Side-chain swaps in a nanobody directed at an archaeal HEPN domain

The target was a HEPN domain-containing protein from Archaea, possibly a single domain of a longer chain. The site was a largely helical surface with adjoining loops, where charged and hydrophobic side chains lay together.

Target sequence: MGSAQLAVENYAKAVIAYFRVPSWSHDPSGELLSLLGSIPADAQREAAELADIAKTLAPEHGRATYGEPERGLLPWEVYTRSDAERALELARAASRLTALILSKLGIDP

Starting nanobody (VHH) sequence: QLQLVESGGGLVQAGGSMRLSCAASRNIGLYSMGWHRQAPGKQRELVAKIVAGVGLYADSVKGRFTISRDNTKNTVYLQMNSLKVEDTAVYYCAAINYKTDRTYWGQGTQVTVSS

All structures and binding outcomes here were predicted by computation, and none came from an assay. Residues were numbered sequentially along each chain, not by an antibody scheme. Each candidate was made from the best design so far, called the parent.

1. The swap A52W replaced a CDR2 alanine that rested against target Glu49 and Ile53. With it present, the binder's hold was predicted to loosen greatly, and the parent was kept. No reliable pose emerged, so contacts could not explain the result, although the indole may have been too large for this position.

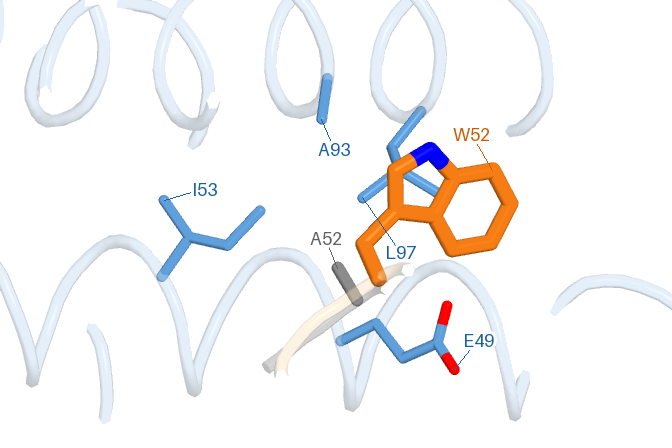
A52W near target Glu49, Ile53, Ala93 and Leu97, with the old side chain gray, the new one orange and target residues blue. These views use one predicted model apiece and draw its polar contacts as dashes; only those that persist from model to model count as bonds in the text.

2. V51I lengthened a CDR2 valine that touched target Asp52, Ile53 and Leu90. The predicted effect was a tighter hold, and this candidate became the parent. In a shifted pose, Ile51 met target Asp52, Ile53 and Thr56, while contacts elsewhere lapsed, including the hydrogen bond from binder Lys49 to Thr56. The extra carbon probably filled the space against the helix better.

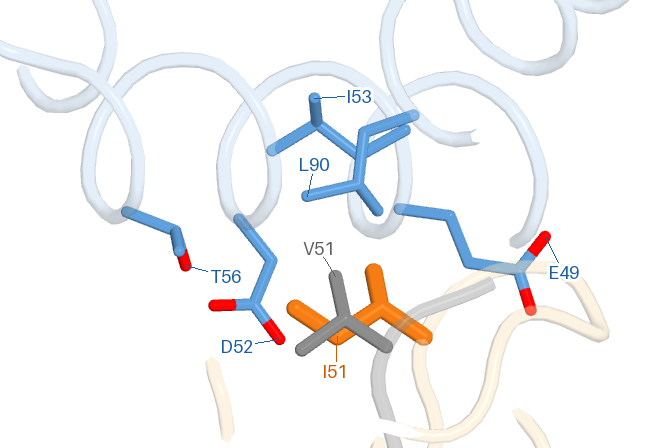
V51I beside target Asp52, Ile53, Thr56 and Leu90.

3. S32K/K49R changed a CDR1 serine that grazed target Asp52 and a CDR2 lysine salt-bridged to it. Versus the parent, the candidate was predicted to bind better, and both swaps were carried forward. The pose moved again, with Lys32 lying against target Asp52 and Trp76. Arg49 kept the salt bridge, hydrogen-bonded to target Thr56 and touched Trp76. Its broad guanidinium group plausibly helped link helix and loop, but neither swap was tested alone.

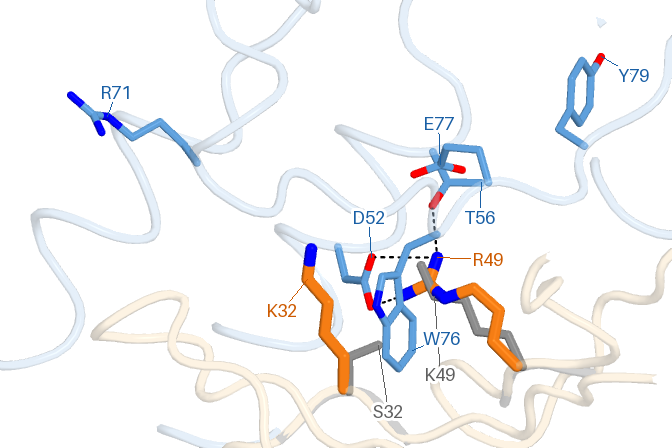
S32K/K49R among target Asp52, Thr56, Trp76 and Glu77.

4. V54W enlarged a CDR2 valine seated on target Glu89 and Leu90. With this swap included, the binder was expected to fall far short of the parent, which was retained. Trp54 kept those partners and added Arg86, but binder Ala52, Lys62 and Lys99 lost target Glu49, Asp83 and Leu36, respectively. Accommodating the ring apparently disturbed the wider interface.

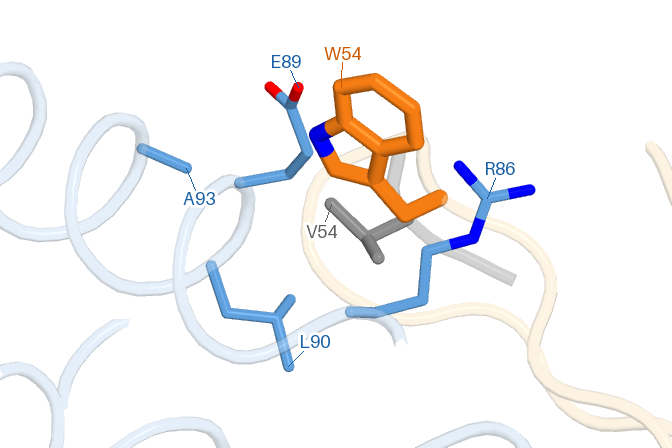
V54W with target Arg86, Glu89 and Leu90.

5. L30R/A94V altered a CDR1 leucine touching target Gln44 and a CDR3 alanine that scarcely reached target Trp76. With both present, the modelled hold loosened, and the pair was dropped. Neither new side chain made a lasting contact, and binder Lys99 left target Leu36. Lost packing may have been responsible, though the swaps' effects could not be separated.

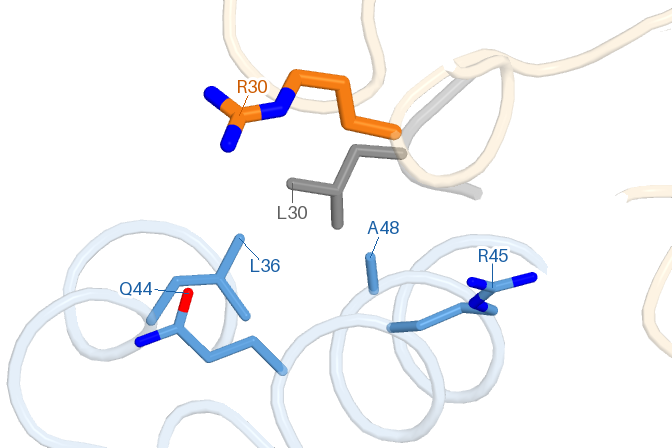
L30R near target Leu36, Gln44, Arg45 and Ala48.

6. I96L exchanged a CDR3 isoleucine lying against target Trp76 for its isomer. The computed hold was neither tighter nor looser, so the parent stood. Leu96 still touched Trp76, suggesting that either branching pattern fitted. Binder Lys32 gained a salt bridge to target Asp52, and binder Arg49 a hydrogen bond to the Trp76 backbone, without evident benefit.

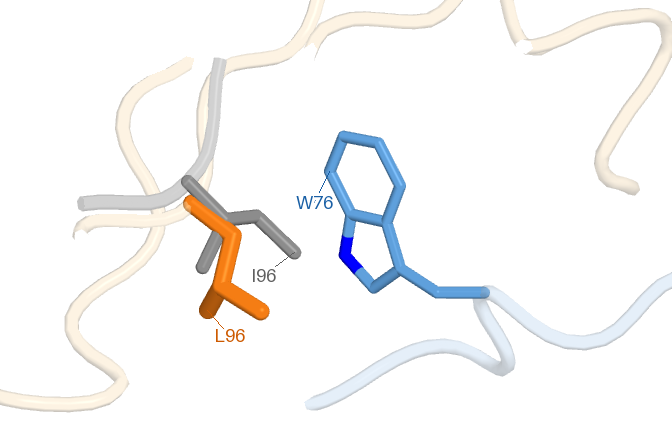
I96L beside target Trp76.

7. R49K/I51V restored two starting residues. In the parent, Arg49 engaged target Asp52, Thr56 and Trp76, while Ile51 touched target Asp52, Ile53 and Leu90. Against that design, the candidate was predicted to bind far worse and was discarded. Val51 kept the same partners, whereas Lys49 retained only Trp76. Loss of the salt bridge and hydrogen bond was a likely cause, although the smaller valine may have contributed.

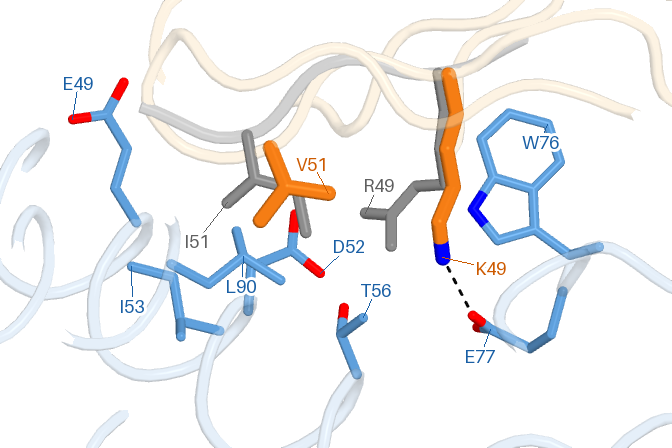
R49K/I51V among target Asp52, Ile53, Thr56, Trp76 and Leu90.

8. Y98W replaced a CDR3 tyrosine that lay on target Ala48 and Asp52 and hydrogen-bonded to the latter. Carrying it, the binder was expected to underperform the parent, and the swap was not kept. Trp98 touched target Ala48 and Glu49, while binder Leu30 left target Gln44 and binder Arg49 lost its bond to target Thr56. The larger ring probably sat less well along the helix.

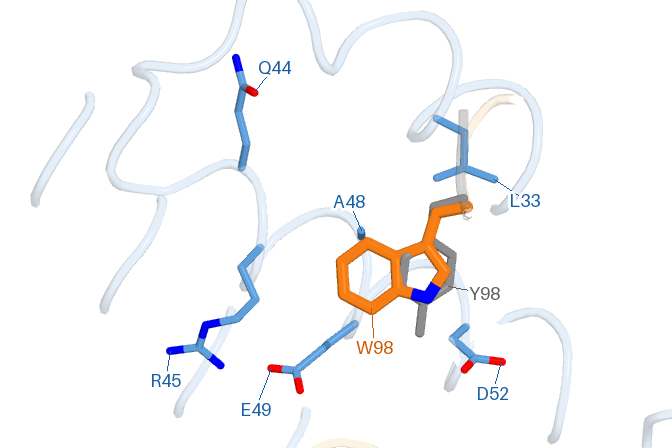
Y98W near target Leu33, Ala48, Glu49 and Asp52.

9. I96T/Y98Q put smaller, polar residues in place of the isoleucine on target Trp76 and the tyrosine on target Ala48 and Asp52. With both present, the predicted hold stayed about level, and the parent remained. Thr96 touched and hydrogen-bonded to Trp76, and Gln98 bonded to the Ala48 backbone. Binder Arg49 traded its bond to target Thr56 for one to the Trp76 backbone. The new polar contacts may have offset those lost.

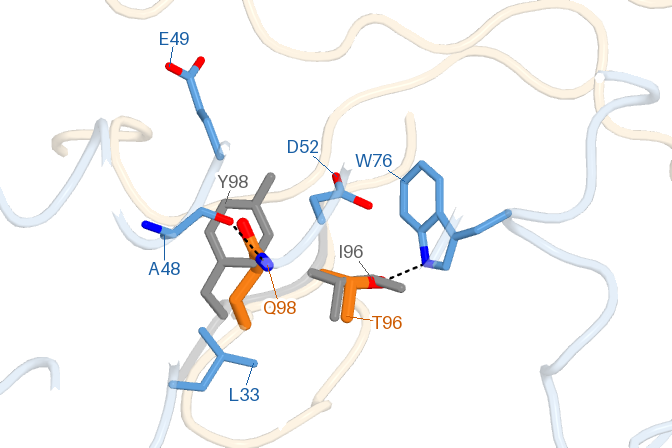
I96T/Y98Q with target Ala48, Asp52 and Trp76.

10. K32H changed the CDR1 lysine that lay against target Asp52 and Trp76. The predicted effect was a much looser hold, so lysine stayed. His32 hydrogen-bonded to Asp52 but no longer reached Trp76, and binder Leu30 lost target Gln44. A shorter, mostly neutral ring was presumably a poor substitute for a long cation between a carboxylate and an indole.

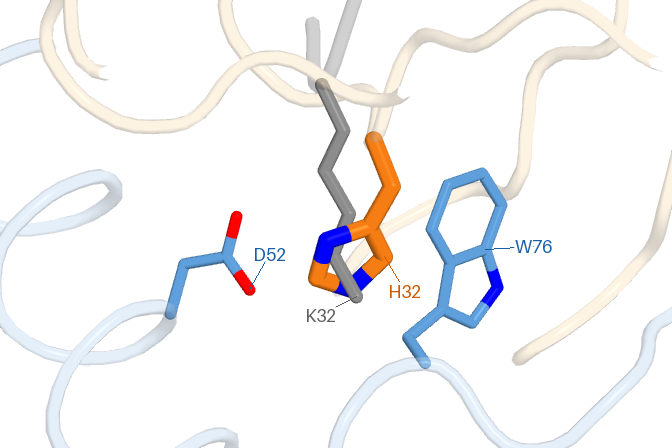
K32H beside target Asp52 and Trp76.

11. V54D/Y98I replaced the valine on target Glu89 and Leu90 and the tyrosine on target Ala48 and Asp52. Relative to the parent, modelled binding was far worse, and neither swap was retained. Asp54 had no stable contact, while Ile98 touched target Leu33 and Ala48 and made a backbone hydrogen bond to target Lys55. The pose shifted and salt bridges rearranged. Repulsion between Asp54 and Glu89 was plausible, but that swap was not isolated.

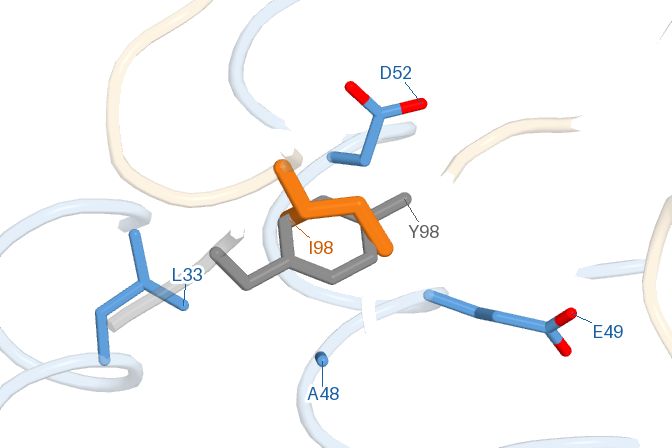
Y98I near target Leu33, Ala48, Glu49 and Asp52.

12. G55D/L56E introduced acids at a CDR2 glycine that brushed target Arg86 and a leucine that rested on it. With the pair included, the binder was expected to trail the parent by a wide margin, and the candidate was set aside. It could not be placed reliably, leaving no contacts to interpret. Added negative charge near an acidic surface, lost leucine packing or reduced backbone freedom could each have contributed.

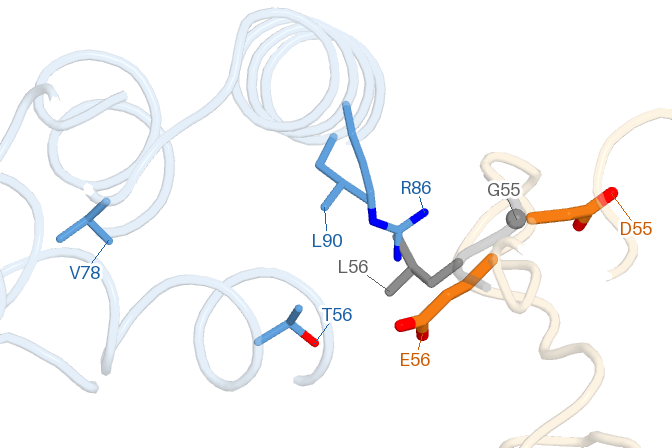
G55D/L56E with target Thr56, Val78, Arg86 and Leu90.

13. I51N placed an amide where isoleucine touched target Asp52, Ile53 and Leu90. In its presence, the computed hold loosened sharply, and isoleucine was kept. Asn51 hydrogen-bonded to target Asp52 and the Glu49 backbone but left Ile53 and Leu90. The pose moved, separating binder Leu46 and Arg49 from target Trp76. Hydrogen bonds apparently could not replace hydrophobic packing here.

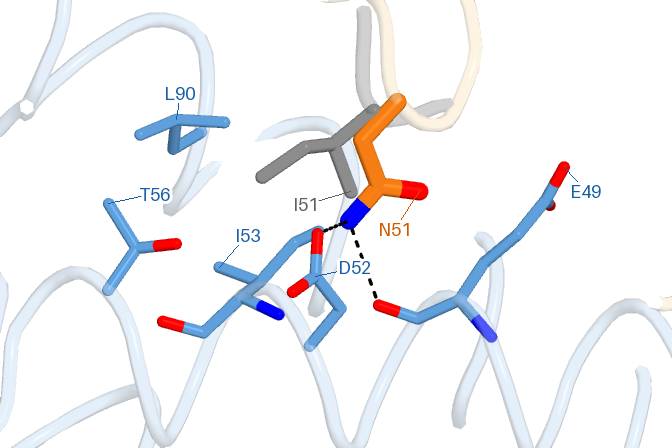
I51N among target Glu49, Asp52, Ile53 and Leu90.

14. A52N replaced the binder alanine resting on target Glu49. The predicted hold was essentially unchanged, and the parent was retained. Asn52 hydrogen-bonded to Glu49 and reached target Ala93 and Leu97. The position seemed to accept modest growth, with the cost of desolvating the amide perhaps cancelling the new contacts.

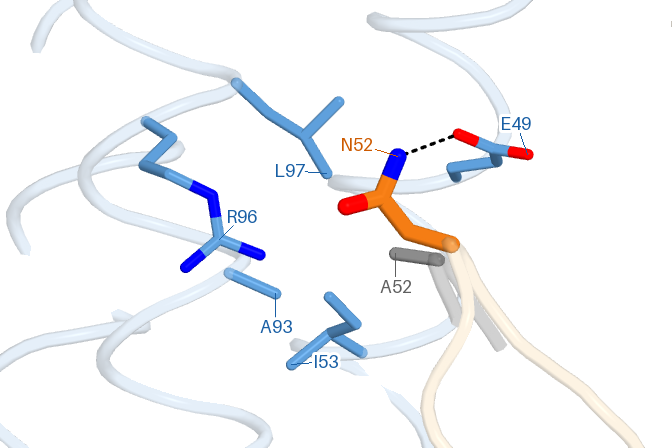
A52N near target Glu49, Ala93 and Leu97.

15. Y57L changed a CDR2 tyrosine in marginal contact with target Val78. The candidate was predicted to bind about as well as the parent and was not adopted. Leu57 made no persistent contact, suggesting that this position contributed little to the interface.

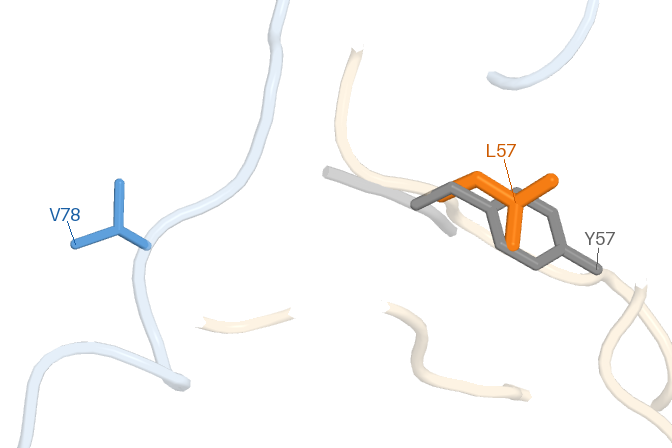
Y57L beside target Val78.

16. I96M substituted an unbranched side chain for the isoleucine on target Trp76. With methionine included, the binder was expected to track the parent closely, and the parent was kept. Met96 also lay against Trp76, a contact that apparently tolerated several shapes.

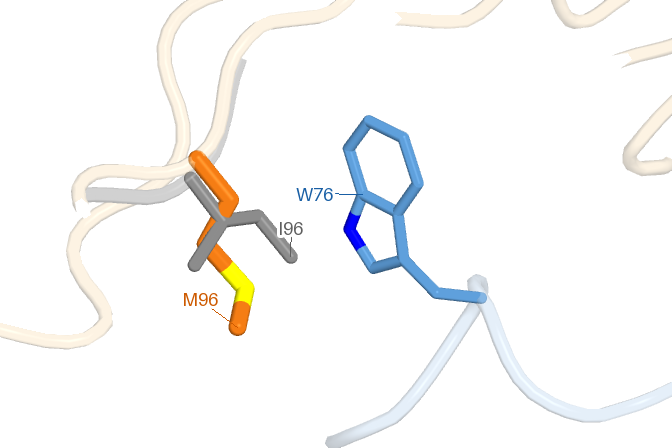
I96M beside target Trp76.

The best design overall was candidate 3, which carried S32K/K49R/V51I. It was predicted to bind far better than the starting nanobody, and its interface was modelled with confidence.

Final sequence: QLQLVESGGGLVQAGGSMRLSCAASRNIGLYKMGWHRQAPGKQRELVARIIAGVGLYADSVKGRFTISRDNTKNTVYLQMNSLKVEDTAVYYCAAINYKTDRTYWGQGTQVTVSS

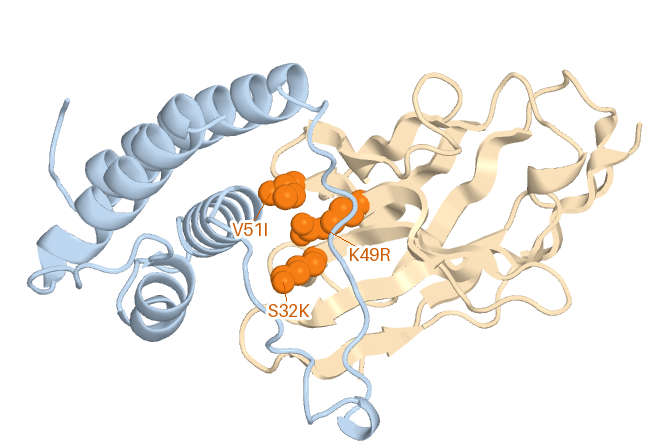
The final complex, with the target pale blue, the binder pale orange and the S32K/K49R/V51I side chains as orange spheres.

The predictions favored long, cationic side chains at binder positions 32 and 49, where lysine and arginine spanned target Asp52 and Trp76 and the arginine also bonded to Thr56. They likewise favored aliphatic packing in CDR2, with Ile51 on target Ile53 and Leu90 and a compact Val54 on target Glu89 and Leu90. Binder Tyr98 covered target Ala48 and Asp52, although glutamine served comparably when paired with Thr96. Binder Leu30 and Leu56 appeared worth keeping, but were changed only in pairs.

Leucine or methionine at binder position 96, asparagine at 52 and leucine at 57 made little predicted difference. The predictions disfavored tryptophan at 52, 54 or 98, asparagine at 51, histidine at 32, and the combinations that put acids at 54 to 56. Added local contacts brought no predicted gain when the cationic or hydrophobic anchors were lost in exchange.